The target is a HECT domain-containing protein from Actinopteri.

Target sequence: MFRPDLSPAGSNKQHKEVLTLGFWADYLLDCEEKATAVCLEDLMMFATGLTAVPPAGMTPPPRIQFLSVSPFPVANTCANTLKLPICDSYSIFKANMDFGIQNAPGFGCS

Starting binder sequence: HKKKKKKKSKKERKEAISEILILLIEIVQAPESEDEELFKIFMKMAKEAGIEKKYLKKLEKIGKKFIKNPGDKKSRRKALRAWLRIIRELMKQ

Backbone model:
Amino acid sequence: MFRPDLSPAGSNKQHKEVLTLGFWADYLLDCEEKATAVCLEDLMMFATGLTAVPPAGMTPPPRIQFLSVSPFPVANTCANTLKLPICDSYSIFKANMDFGIQNAPGFGCS
Amino acid sequence: HKKKKKKKSKKERKEAISEILILLIEIVQAPESEDEELFKIFMKMAKEAGIEKKYLKKLEKIGKKFIKNPGDKKSRRKALRAWLRIIRELMKQ
């Protein structure tokens, strides 16, 4: 479970972050139903370097952060941190998530 | 039930609805075993936010449907998508 690092409540920045989190939820549901270019295991590998959450959990706990300078996601697997691009459209968000994850170093290593 | 605010300003309502969306993302990420507990919290937060009764009835009906079908991942996804759509629409108001 990824916990988001949100800007202050009531800010315009947090409003955009919360909307992007809605797209993240849609993306997870699409991954589960195999309607994305990557599966949930690929998403976990991108964000954490693991295909699944270990029984003991993850250290450090997984986090979501936001970025505005790139349309593509970025991961820091040492910190279990996924940086989501702020976005106004799910179709664009989904395409950029698919592209960024598929073109990450090590994608497809089974 | 003690409510701290019986009538919310437009700004306060938007903030409460954002918090509901954040909880919904937690539900999407959580294991199915937590669905019933989180559904109760979700409905409590929706009522406290001052969401109109017609939407509360719709949200509750959707939630009860998938809670009654544990293990049915397709039904759960469909319900969560419907909730996301409704909450996102309420954020625009």

All structures and binding outcomes described here were predicted by computation, and none was measured in an assay.

## Mutant 1: E15Q, S18V, I25V, A49G

In the binder's first helix, E15 touched target G10, S18 touched target V18, and I25 lay against target L21. A49, in helix 2, had no steady target contact. The mutant outperformed the starting design in silico and became the baseline.

Q15 met target A9 and formed hydrogen bonds with target Q14 and the backbone of target G10. Binder V18 offered target V18 a nonpolar partner, V25 reached target A25 as well as L21, and G49 made no contact. Both the hydrogen bonds and the closer hydrophobic match may have helped, but their effects could not be separated.

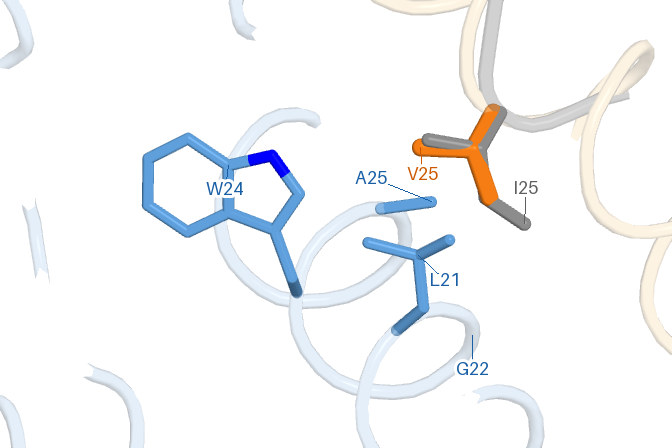
I25V beside target L21, G22, W24 and A25, with the old side chain in gray, the new one in orange and target residues in blue. In every panel, a dashed line is a polar contact in that particular model; the text follows the consensus of the predictions, so the two can differ.

## Mutant 2: V28A, K73N

Binder V28 sat against target A25, L28 and L29, while K73, in helix 4, grazed target E32. Predicted binding was reduced, and the baseline was kept.

A28 only brushed target A25, and N73 had no steady contact. Alanine lacks valine's branching methyl groups, so poorer coverage of this hydrophobic patch was a likely cause.

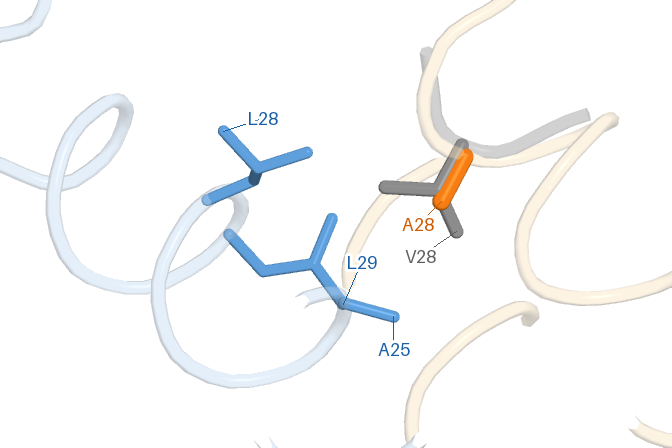
V28A with target A25, L28 and L29.

## Mutant 3: V18K, L21M, L84R, L90A

Binder V18 and L21 both touched target V18. In helix 4, L84 rested on target A25 and D26, and L90 lay outside the interface. The calculation disfavored this mutant.

K18 contacted target H15 and V18, and M21 contacted target V18 and G22. R84 left target A25 for G22 and formed a salt bridge with target D26, while binder R88 lost its own bridge to that aspartate. The new ion pair thus replaced an existing one, perhaps at the cost of placing charge where nonpolar packing had been.

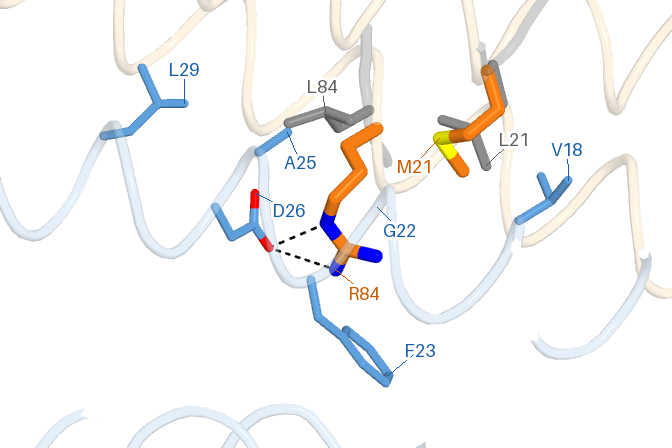
L84R and L21M with target V18, G22, A25 and D26.

## Mutant 4: I22L, L56R

Binder I22 lay against target L6 and V18, and L56, in helix 3, had no steady target contact. Predicted binding was essentially unchanged, so neither change was adopted.

L22 kept the same partners and R56 stayed off the interface, although binder V25 lost contact with target A25. Leucine matches isoleucine in size and hydrophobicity, which probably let it do the same job.

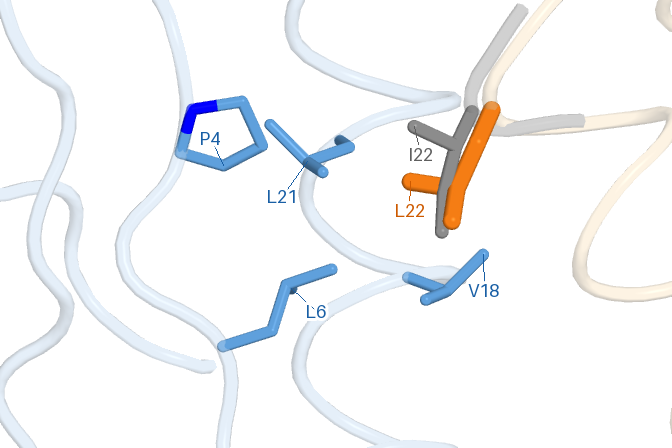
I22L with target P4, L6, V18 and L21.

## Mutant 5: Q29N, L80F, R88L

Binder Q29 touched target M1, F2 and L28, with hydrogen bonds to the target's W24 and F2 backbone. L80 contacted target L29, and R88 formed a salt bridge with target D26. The mutant ranked far worse than the baseline.

N29, shorter by a methylene group, lost the hydrogen bonds and scarcely reached target M1. F80 met target A25 and L29, and L88 met target L19 and F23, while binder V28 lost target A25 and L28. The added hydrophobic contacts apparently could not make up for these losses and the missing salt bridge.

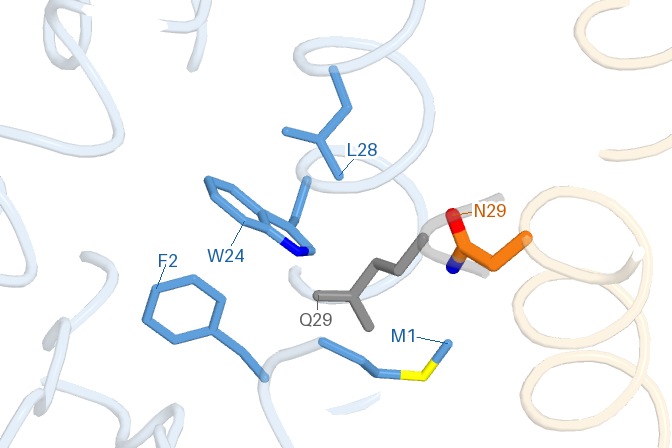
Q29N with target M1, F2, W24 and L28.

## Mutant 6: V18A, Q29L, L80I, R88K

In the baseline, binder V18 touched target V18, Q29 hydrogen-bonded to target F2 and W24, L80 touched target L29, and R88 paired with target D26. This combination underperformed in silico.

A18, I80 and K88 kept those partners, including the salt bridge. Binder L29 still lay against target F2 and L28, but a leucine side chain cannot form hydrogen bonds. Their loss was a plausible cause, though the smaller A18 or the other changes could have contributed.

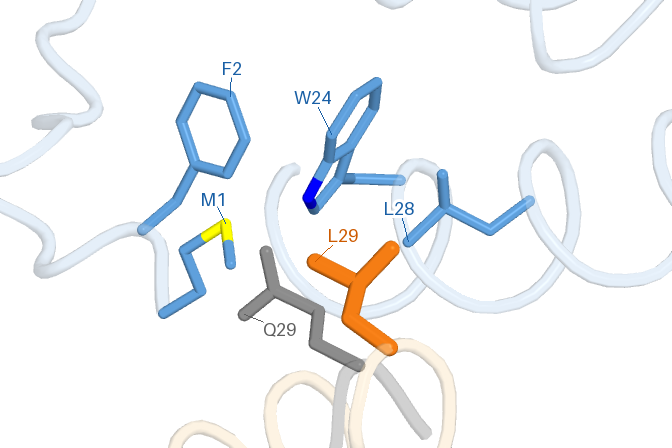
Q29L with target M1, F2, W24 and L28.

## Mutant 7: K3L, K92L

Neither K3, in the binder's N-terminal loop, nor K92, near the end of helix 4, touched the target steadily. The calculation favored the mutant, and both changes entered the baseline.

L3 remained out of contact, whereas L92 settled against target L19, which binder M91 already touched. Extending this hydrophobic patch was the likeliest explanation, although K92L was not tested alone.

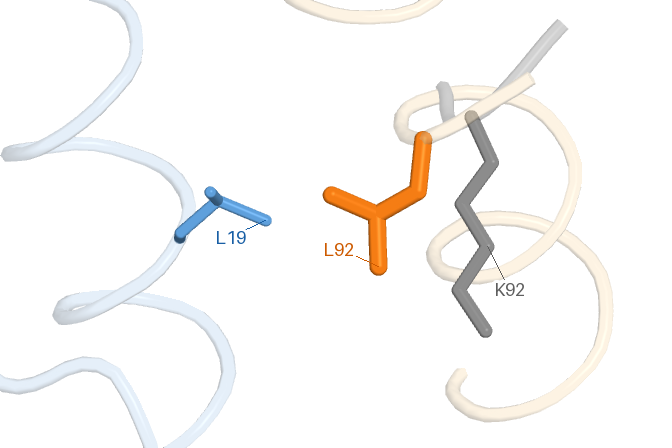
K92L with target L19.

## Mutant 8: I22L, L56R, E89D

Binder I22 contacted target L6 and V18, while L56 and E89 had no steady partners on the target. The mutant ranked about level with the baseline, which was retained.

L22 again preserved the isoleucine's contacts, and R56 and D89 made none. Binder V25 lost target A25 and binder Q29 lost target L28, suggesting that some individual packing contacts could lapse at little cost.

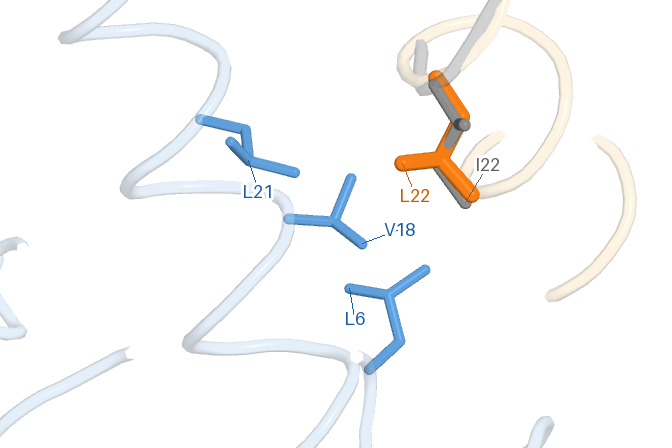
I22L with target L6, V18 and L21.

## Mutant 9: R81F, L84K

Binder R81 lay along target L29 and formed salt bridges with target D30 and E33. L84 touched target A25 and D26. Predicted binding was greatly reduced.

F81 contacted target D26 and L29 but had no charge to offer the acidic residues. K84 bridged to target D26 and touched G22, giving up target A25. Farther away, binder Q15 lost its hydrogen bonds. The new salt bridge apparently did not compensate, and the distant losses hinted at a shift in the whole pose.

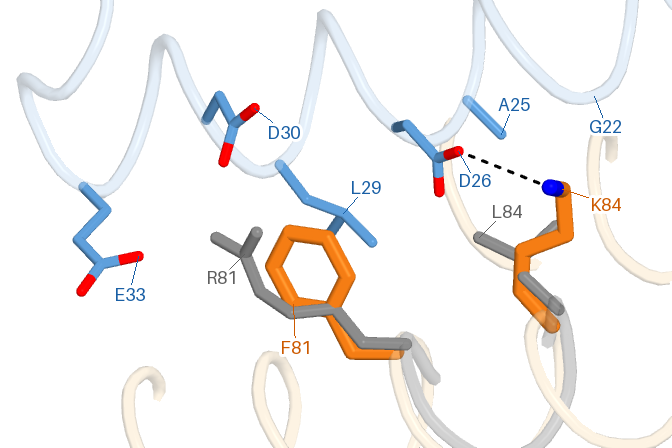
R81F and L84K with target A25, D26, L29, D30 and E33.

## Mutant 10: H1N, E89D

H1, at the binder's N terminus, and E89, in helix 4, both lacked steady target contacts. The calculation showed no clear preference, and the baseline stood.

N1 and D89 also made no contacts, consistent with mild changes outside the interface having little effect.

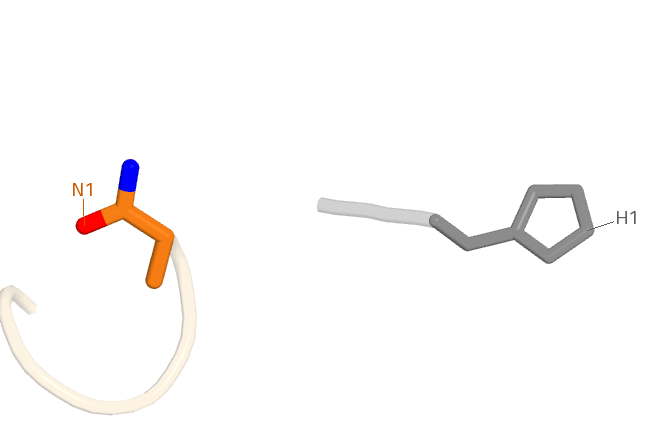
H1N, with the old binder laid onto the new pose and no target residue near enough to draw.

## Mutant 11: V18R, R88L

Binder V18 touched target V18, and R88 lay against target F23 while pairing with target D26. The mutant ranked worse.

R18 contacted target H15 and V18 and hydrogen-bonded to the backbone of target S11. L88 only skimmed target L19, G22 and D26, and binder R81 picked up a bridge to that aspartate. These new interactions seemingly did not replace what the original valine and arginine had supplied.

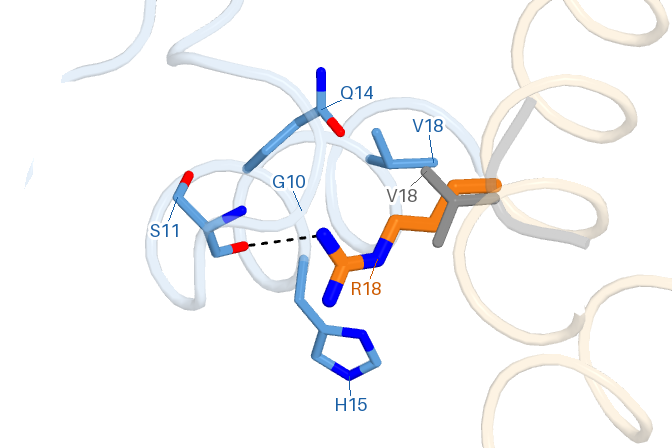
V18R with target S11, Q14, H15 and V18.

## Mutant 12: R88F, M91A

Binder R88 engaged target F23 and D26, and M91, a helical turn away, spanned target H15, V18 and L19. The calculation strongly disfavored the pair of changes.

F88 lay against target L19, G22 and F23 without a salt bridge, and A91 retained only a glancing contact with target V18. Binder Q15 also lost its hydrogen bonds. Removing a charged anchor together with a long hydrophobic side chain probably loosened this end of the interface.

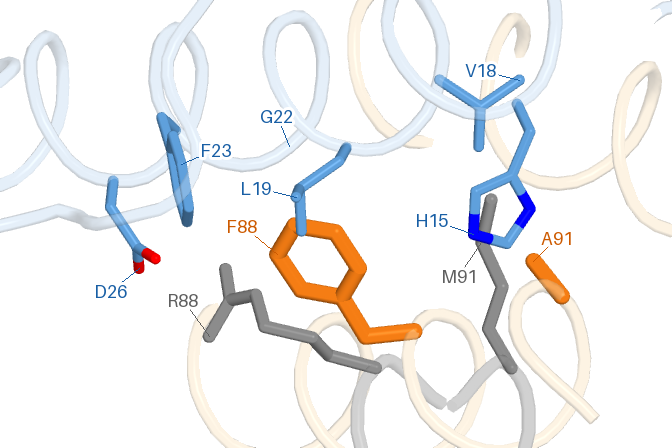
R88F and M91A with target H15, V18, L19, F23 and D26.

## Mutant 13: L21V, R77S, R88W

Binder L21 touched target V18. R77 contacted target L29, E32 and E33, forming a salt bridge with E32, and R88 engaged target F23 and D26. In silico, the mutant underperformed by a wide margin.

V21 touched target V18 and L21, S77 hydrogen-bonded to target E33, and W88 rested on target L19 and F23. The salt bridges of both arginines were gone, as were the hydrogen bonds of binder Q15. Less positive charge opposite the target's acidic helix was a likely contributor.

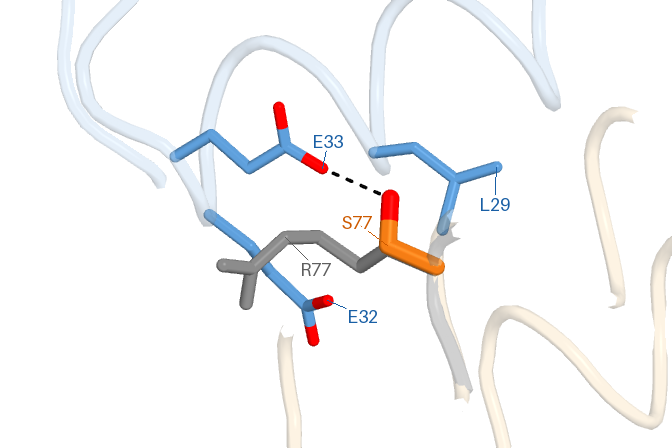
R77S with target L29, E32 and E33.

## Mutant 14: A30D, R88Q

A30, in the loop after the binder's first helix, grazed target M1, and R88 contacted target F23 and D26. Predicted binding was reduced.

Binder D30 had no steady contact. Q88 hydrogen-bonded to target D26 but no longer touched target F23. A neutral amide may be a poor substitute for arginine beside an aspartate, although A30D could also have mattered, since the neighboring binder Q29 lost target L28.

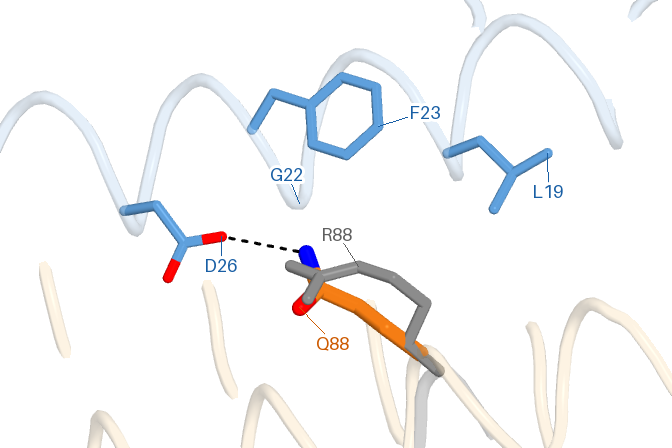
R88Q with target L19, G22, F23 and D26.

## Mutant 15: E26K, K73Q, L84M, R88P

In the baseline, binder E26 formed a salt bridge with target R3, and K73 brushed target E32. L84 touched target A25 and D26, and R88 engaged target F23 and D26. The mutant ranked far worse.

K26 touched target M1 in place of the bridge, M84 added target L29, and Q73 and P88 made no steady contacts. Lost charge pairing probably contributed. Proline, which lacks a backbone amide hydrogen, may also have disturbed helix 4.

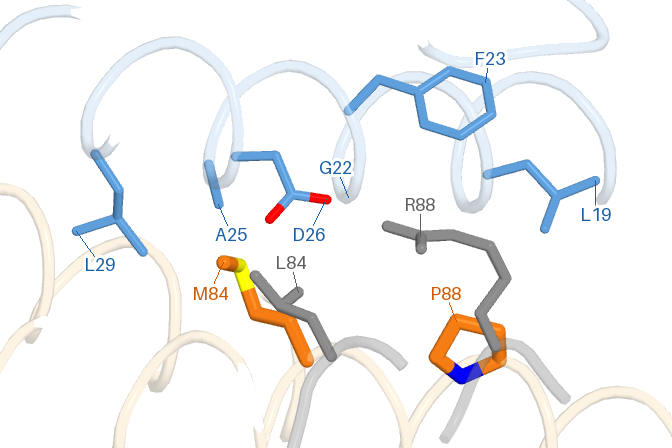
L84M and R88P with target F23, A25, D26 and L29.

## Mutant 16: K7G, L21M, G63Y

Binder L21 touched target V18, while K7, in the N-terminal loop, and G63, in helix 3, had no steady target contacts. Predicted binding improved, and all three changes were kept.

M21 still touched target V18, and G7 and Y63 stayed off the interface. Binder R88 gained a hydrogen bond to the backbone of target G22, while binder Q29 lost target M1. These small shifts did not clearly explain the improvement.

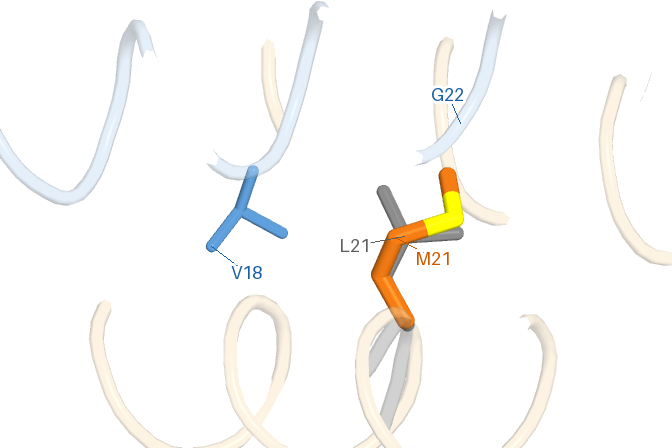
L21M with target V18 and G22.

## What the predictions favored

Mutant 16 was the best design and ranked far better than the start, with a confidently predicted interface. It carried K3L, K7G, E15Q, S18V, L21M, I25V, A49G, G63Y and K92L.

Final binder sequence: HKLKKKGKSKKERKQAIVEIMILLVEIVQAPESEDEELFKIFMKMAKEGGIEKKYLKKLEKIYKKFIKNPGDKKSRRKALRAWLRIIRELMLQ

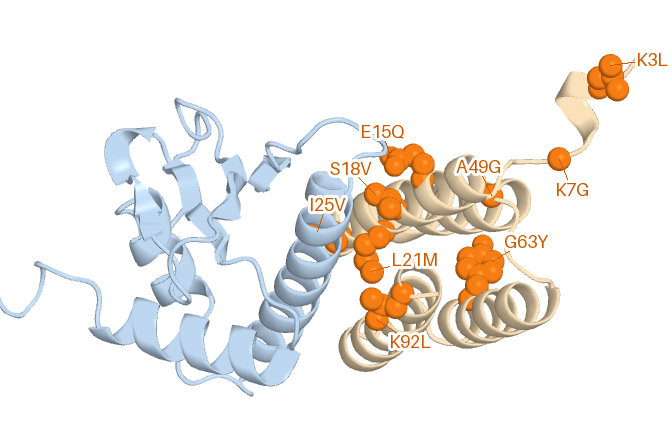
The final complex, with the target in pale blue, the binder in pale orange and side chains that differ from the start as orange spheres.

The predictions favored a nonpolar face built from binder helices 1 and 4. Binder V18, M21, I22 and M91 gathered around target V18, and M91 and L92 covered target L19. Binder V25, V28, L80 and L84 followed the stripe formed by target L21, A25, L28 and L29. Leucine served about as well as isoleucine at binder position 22.

Around this face, the favored designs had glutamines at binder positions 15 and 29 to hydrogen-bond with target loop backbone, and arginines at 77, 81 and 88 to pair with target D26, D30, E32 and E33. Every mutant that replaced R88 ranked worse, even with lysine, although each carried other changes too.

Because changes always came in groups, the lessons for single positions are inferences. On that basis, the predictions favored keeping those arginines and the Q29 amide, and avoiding alanine at binder positions 18, 28 and 91, positive charge at 18 and 84, and proline within helix 4.